A phenylalanine near the end of a target helix offers its aromatic ring to the binder, in a largely helical site on prophage pi2 protein 40 from Lacticaseibacillus paracasei. The binder is a nanobody, numbered sequentially rather than by an antibody scheme. All structures and binding verdicts here come from computation, not experiment.

Target: MEKQITIDNKVITLKGSGAIPILYKSQFGTDFFGDVIQFSALAGPLDQAVDEDGNLDVTQLNPEQLDGLDLSVLYRLIWIFAKHADSSIAPMEEWFGQFDSFPLGDVMPAVTEILTALFKTSKK

Starting nanobody: EVQLVESGGGQVETGGSLRLSCQASGSLDDFLNVAWFRQRPGKEREFVATILVGNGLTTYGSSVKGRFTISRDNAKSTVYLQMNSLKPEDTAVYYCYAVVGGDMSWGQGTQVTVSS

Modelled complex:
């Protein structure tokens, strides 16, 4: 599955496939499925912190709501999908650094749609 | 739009058990996860448990780990929260939450009251 989004006047392609768990482990050293379960717990608090203009105010997040969850999982998911779509993109820190603002509220629907497709049970 | 309906709330004594249900209006096949949150009196909503529908992986909030179990029954389009060893501090409104494709939905909530 591929999704295109526009961030800071740049078109970004995000791609999911059966290769993602392998690429994720190779790139980050952590388990893709374990990080996705952590992300799925964050999705509710993050959705409530997004205002009607799509802006995320992390300061509205209560530490108890997060319960030790790691927001960097969201950035790892975004980058690995972008890297899978275009293997020539910069390393994570440099790639995110090209944007003056990164609207997480606009990107999250694309991320969750790709994740949902990857976790969908296939019946044969 | 997916609708989520919680049930199974009520009053129970300390040390008791309850099972909450979250029934979805359609198939769980398009769900990423179903999660439970709760809002204790005077507090913000807090994470309780989540399950990834596609593979059944679960995680729990630290205050309920070992006492609560989340599970699913895809045939009934239902997710359960089994709550054991209940304490007065578990008194809250419990909300079902789901990510379905690119959308996010909340249920209306069900009250759980744990008496001492």
């Amino acid at each position: 599955m591929e999704k295109q989004i526009t961030i800071d006047n740049k078109v970004i392609t995000l791609k999911g496939s059966g290769a993602i768990p392998i690429l994720y482990k190779s790139q980050f050293g952590t388990d893709f499925f374990g990080d996705v379960i952590q992300f799925s717990a964050l999705a509710g608090p993050l959705d409530q912190a997004v205002d009607e203009d799509g802006n995320l105010d992390v300061t509205q997040l209560n530490p108890e709501q997060l319960d030790g969850l790691d927001l960097s999982v969201l950035y790892r998911l975004i980058w690995i999908f972008a890297k899978h779509a275009d293997s020539s993109i910069a390393p994570m820190e440099e790639w995110f650094g090209q944007f003056d603002s990164f609207p997480l509220g606009d990107v999250m629907p694309a991320v969750t749609e790709i994740l949902t497709a990857l976790f969908k049970t296939s019946k044969k | 739009e997916v609708q989520l309906v919680e049930s199974g709330g009520g009053q129970v004594e300390t040390g008791g058990s309850l099972r909450l249900s979250c029934q979805a209006s359609g198939s769980l096949d398009d769900f990423l996860n179903v999660a439970w949150f709760r809002q204790r009196p005077g507090k913000e909503r807090e994470f309780v448990a989540t399950i990834l529908v596609g593979n059944g992986l679960t995680t729990y909030g630290s205050s309920v780990k070992g006492r609560f179990t989340i599970s699913r029954d895809n045939a009934k389009s239902t997710v359960y929260l089994q709550m054991n060893s209940l304490k007065p501090e578990d008194t809250a409104v419990y909300y079902c939450y789901a990510v379905v494709g690119g959308d996010m939905s909340w249920g209306q909530g069900t009250q759980v009251t744990v008496s001492s």

That ring is target Phe119, initially touched by binder Leu32 in CDR1 and by Leu52 and Asn55 in CDR2. Each mutant carries replacements in the nanobody and is compared with the reference, the best design so far.

## Mutant 1

Leu57Lys + Tyr97Leu decreases predicted affinity. In CDR2, Lys57 trades leucine's contact with target Phe33 for Ile37. In CDR3, Leu97 still touches target Ala43, but loses Gly44 and, having no hydroxyl, the hydrogen bond to the Ala43 backbone. Binder Gly101 also loses its hydrogen bond to target Thr112. Either replacement could be responsible.

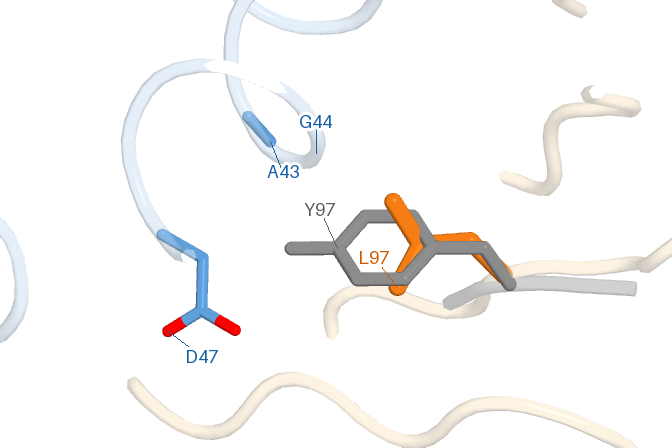
Tyr97Leu beside target Ala43, Gly44 and Asp47, with the old side chain gray, the new one orange and the target blue. Here and below, any dashes link polar atoms that lie close in one sampled model; a bond that most other predictions lack is treated as absent in the text.

## Mutant 2

Phe31His + Thr59Leu scores far below the reference. Previously, Phe31 in CDR1 only grazes target Thr116, while Thr59 in CDR2 rests on target Ile37. The mutant cannot be placed reliably, so contacts cannot explain the drop.

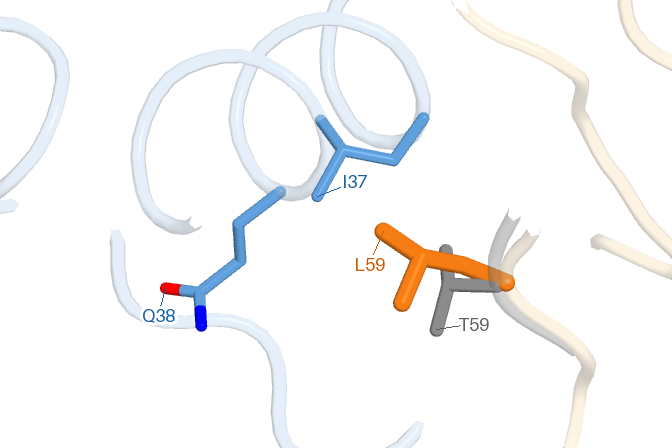
Thr59Leu near target Ile37 and Gln38, overlaid on the earlier pose.

## Mutant 3

Gly54Gln + Asn55Phe leaves predicted affinity about level. Both new CDR2 side chains lie against target Phe119, and Phe55 also reaches target Phe33, while binder Thr50 loses target Ile37. The extra aromatic contact brings no net gain.

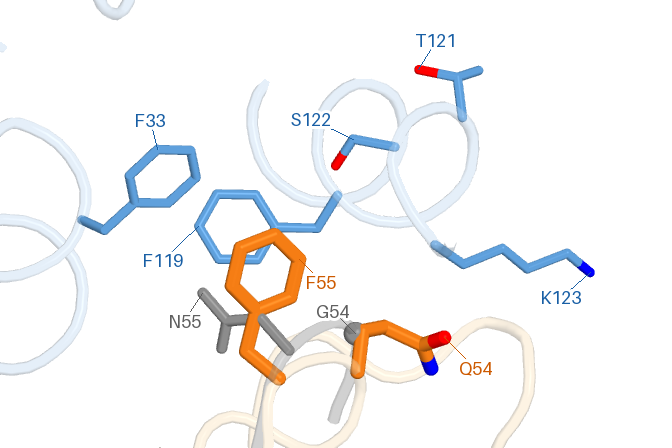
Gly54Gln + Asn55Phe near target Phe33, Phe119 and Thr121.

## Mutant 4

Asp30Thr ties with the reference in silico. This CDR1 position gives up its salt bridge with target Lys120 and merely brushes Thr116. The bridge appears dispensable, perhaps because water competes for the charges.

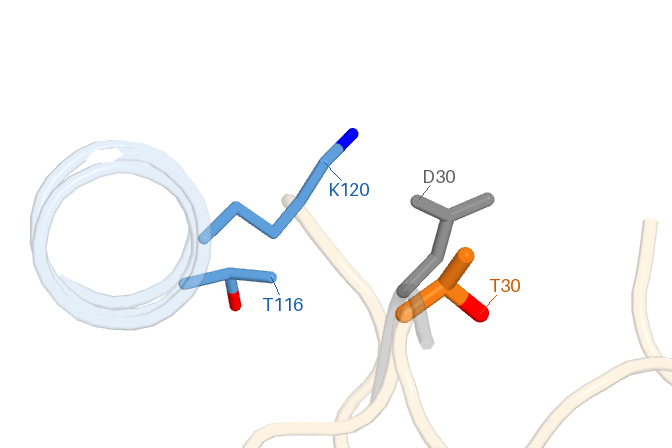
Asp30Thr with target Thr116 and Lys120.

## Mutant 5

With Val100Ala, predicted affinity increases, and this mutant becomes the reference. Val100 in CDR3 has no stable target contact, and alanine only skims target Thr116. Elsewhere, framework Glu44 gains contact with target Gln65. Removing a branched side chain may let the loop settle, but the contacts offer no clear explanation.

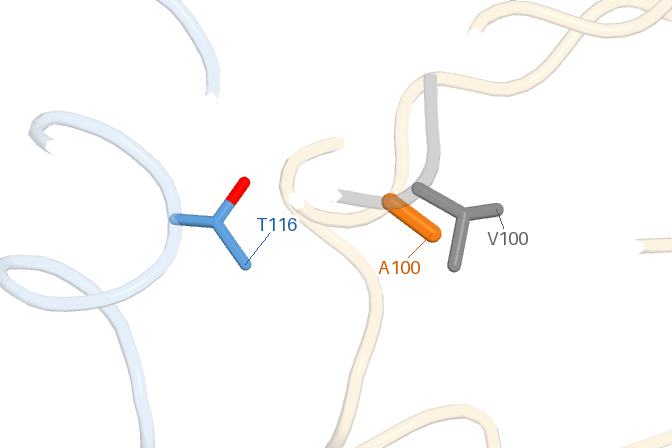
Val100Ala beside target Thr116.

## Mutant 6

Gly54Phe + Tyr97Ser underperforms badly in silico. Phe54 reaches target Phe33 and Phe119, which glycine hardly approaches, but Ser97 keeps none of the tyrosine's contacts. Binder Leu52 also loses target Phe119, and binder Asn33 loses its hydrogen bond to target Ser40. Removing Tyr97 is a plausible cause, though crowding by Phe54 may contribute.

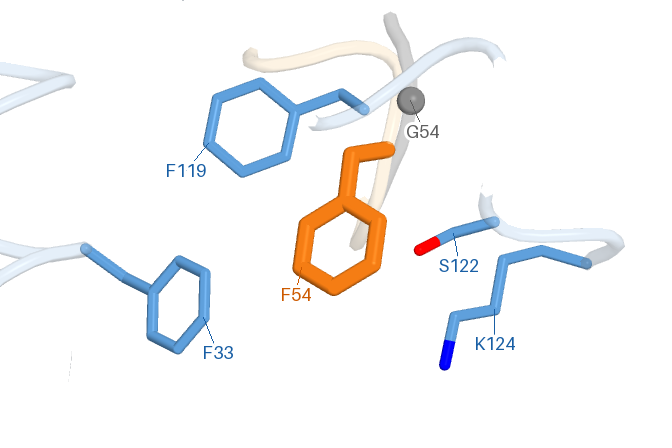
Gly54Phe near target Phe33 and Phe119.

## Mutant 7

Asn33Phe + Asn55Arg is superior by the score and takes over as the reference. In CDR1, binder Phe33 exchanges a hydrogen bond to the target Ser40 backbone for broader packing across Phe39, Ser40 and Ala43. Arg55 keeps target Phe119 and adds target Phe33, and binder Tyr97 now hydrogen-bonds to target Asp47. A ring suits that mostly nonpolar helix surface, and arginine can lie along aromatics, but their contributions are not separated.

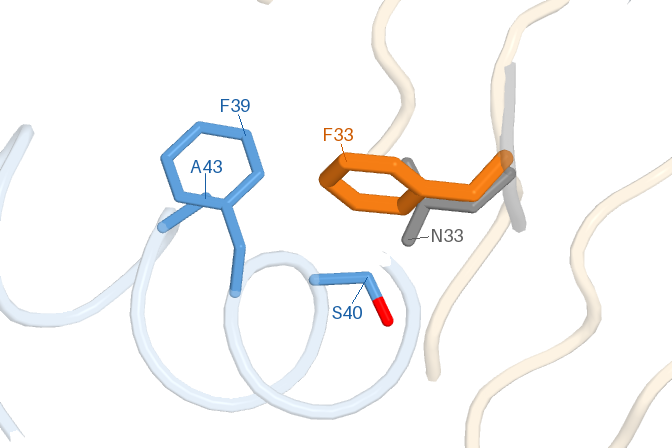
Asn33Phe against target Phe39, Ser40 and Ala43.

## Mutant 8

Asp30Glu makes little difference to predicted affinity. The longer acid preserves the salt bridge with target Lys120, again suggesting a tolerant position.

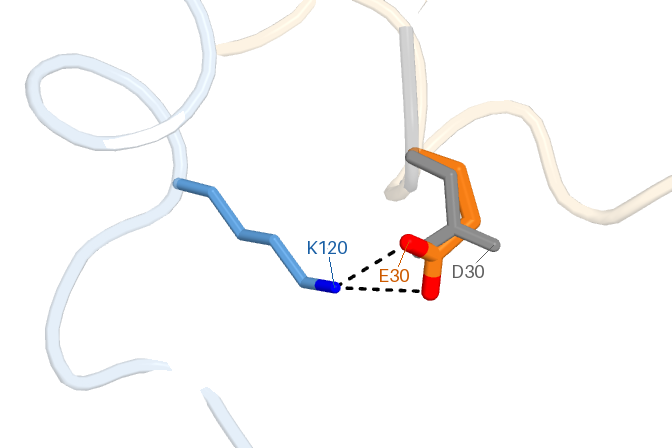
Asp30Glu with target Lys120.

## Mutant 9

Predicted affinity decreases sharply with Leu32Ser + Leu52Ile. In the reference, Leu32 covers target Leu115, Thr116 and Phe119, and Leu52 covers target Val36, Ile37 and Phe119. No dependable pose emerges for the mutant. Serine removes hydrophobic bulk and isoleucine moves a branch toward the backbone, so either could disturb this cluster.

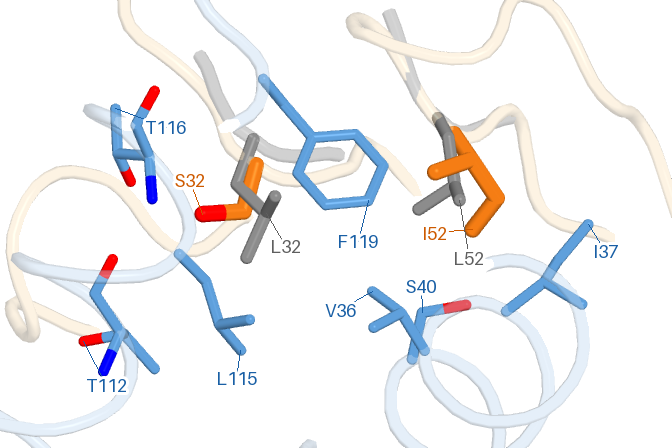
Leu32Ser + Leu52Ile overlaid on the earlier pose, near target Val36, Ile37, Leu115 and Phe119.

## Mutant 10

Arg55Met scores on a par with the reference. Methionine lies against target Phe33 and Phe119 just as arginine does, so the positive charge seems unnecessary.

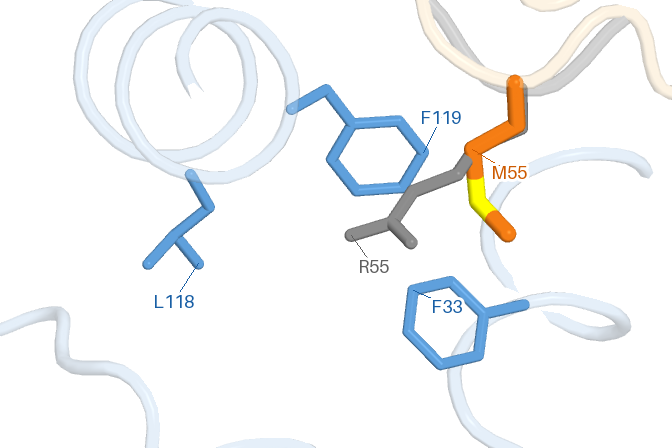
Arg55Met near target Phe33, Leu118 and Phe119.

## Mutant 11

Leu32Tyr is far inferior by the score. Tyrosine still touches target Thr116 and Phe119 but loses Leu115, and the nanobody adopts a different pose. The ring is probably too large for a space that fits leucine.

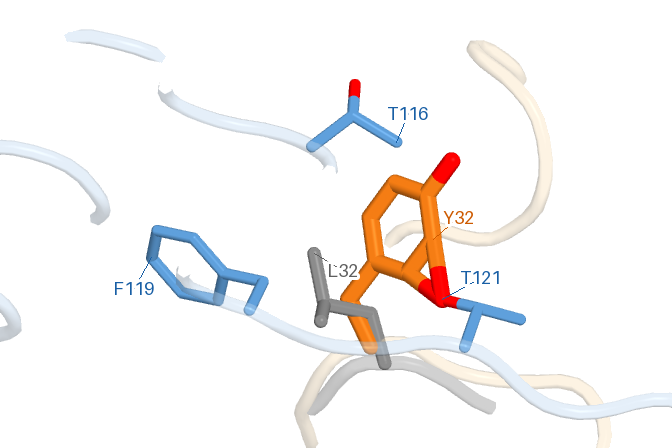
Leu32Tyr near target Thr116, Phe119 and Thr121, with the old binder overlaid on the new pose.

## Mutant 12

Gly102Ala leaves predicted affinity essentially unchanged. Glycine in CDR3 sits loosely by target Pro109, Thr112 and Glu113. The added methyl meets Pro109, while framework Arg45 loses contact with target Gln48.

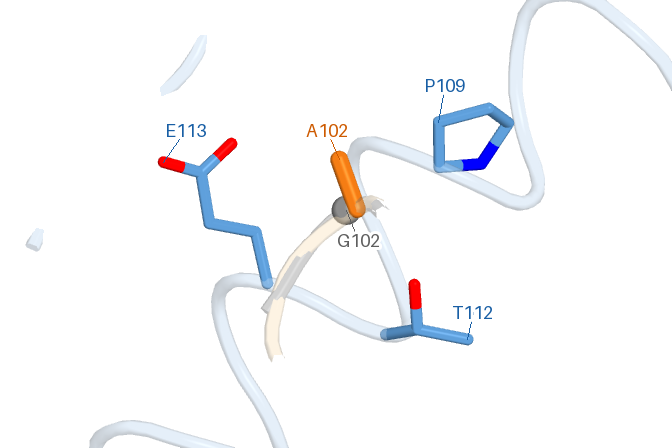
Gly102Ala beside target Pro109, Thr112 and Glu113.

## Mutant 13

Tyr97Glu causes a large decrease in predicted affinity. Tyrosine covers target Ala43, Gly44 and Asp47 and hydrogen-bonds to Asp47, whereas glutamate scarcely reaches the helix. Binder Met104 also loses target Met108, Pro109 and Thr112. With the leucine and serine mutants, this suggests that the tyrosine's ring and hydroxyl suit this flat patch; an acid may also be repelled by Asp47.

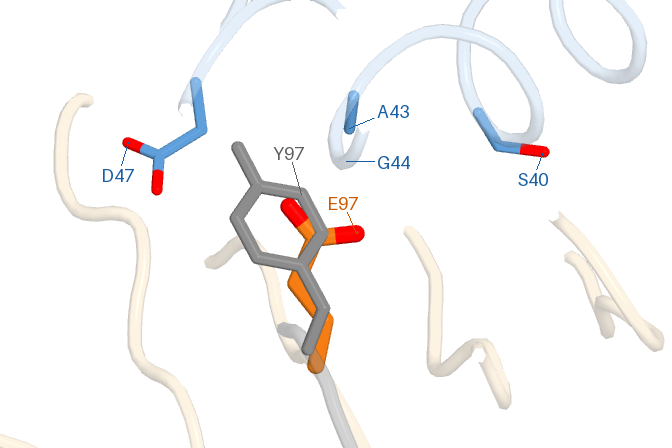
Tyr97Glu near target Ser40, Ala43, Gly44 and Asp47.

## Mutant 14

Gly102Tyr matches the reference in silico. Like alanine, the much larger ring gains only target Pro109, suggesting that this position has room but little to grip.

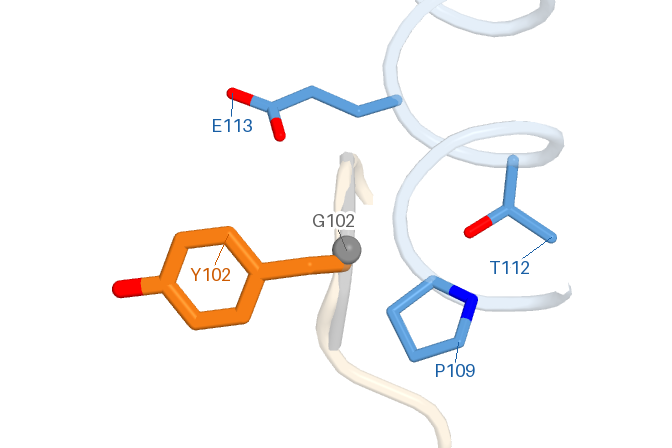
Gly102Tyr with target Pro109, Thr112 and Glu113.

## Mutant 15

Val99Asp scores far below the reference. Valine in CDR3 rests on target Thr112; aspartate finds no lasting contact, and the pose changes. The cost of burying an unpartnered charge may be the reason.

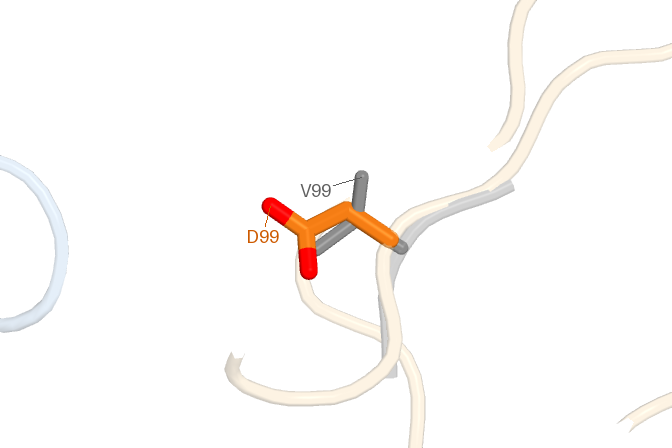
Val99Asp with the old binder overlaid on the new pose and no target residue close enough to draw.

## Mutant 16

Predicted affinity holds about steady with Leu57Tyr + Gly102Asp. Leu57 only grazes target Phe33 and Ile37 in the reference; Tyr57 settles on Ile37 while binder Thr50 loses it. Asp102 touches target Pro109 but brings a like charge near Glu113. Both positions may be permissive, or their effects may cancel.

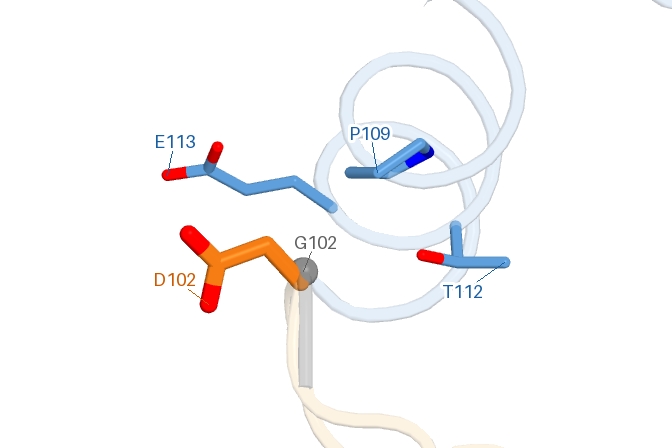
Gly102Asp near target Pro109, Thr112 and Glu113.

## What the target wants

The best design is mutant 7, which carries Asn33Phe + Asn55Arg + Val100Ala and scores far above the start, with a confidently modelled interface.

Final nanobody: EVQLVESGGGQVETGGSLRLSCQASGSLDDFLFVAWFRQRPGKEREFVATILVGRGLTTYGSSVKGRFTISRDNAKSTVYLQMNSLKPEDTAVYYCYAVAGGDMSWGQGTQVTVSS

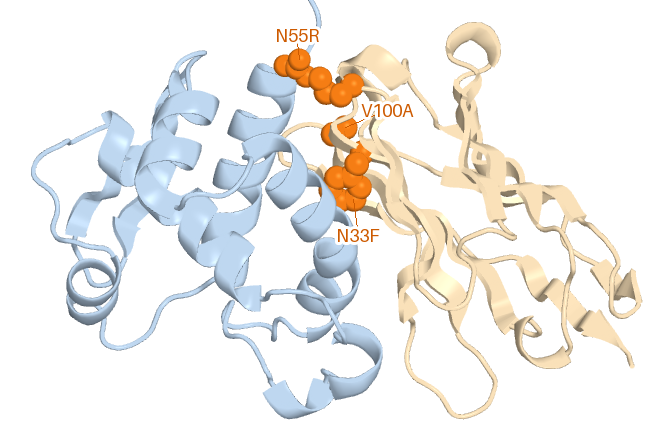
The final complex, with the target pale blue, the binder pale orange and the replaced side chains as orange spheres.

The predictions favor well-fitted nonpolar side chains along the target's helices. The clearest preferences are for binder Leu32 against target Leu115 and Phe119, Tyr97 over target Ala43, Gly44 and Asp47, and Val99 on target Thr112. Binder Leu52 and Thr59, both on target Ile37, are worth retaining, although each is tested only in a pair.

The predictions also favor a small alanine at binder position 100, and phenylalanine at 33 together with a long side chain at 55, either arginine or methionine. Binder positions 30 and 102 accept varied chemistry without a computed gain. Avoid acids at 97 and 99, a bulky ring at 32, and replacements that strip away the Tyr97 ring or the hydrophobic cover on target Phe119.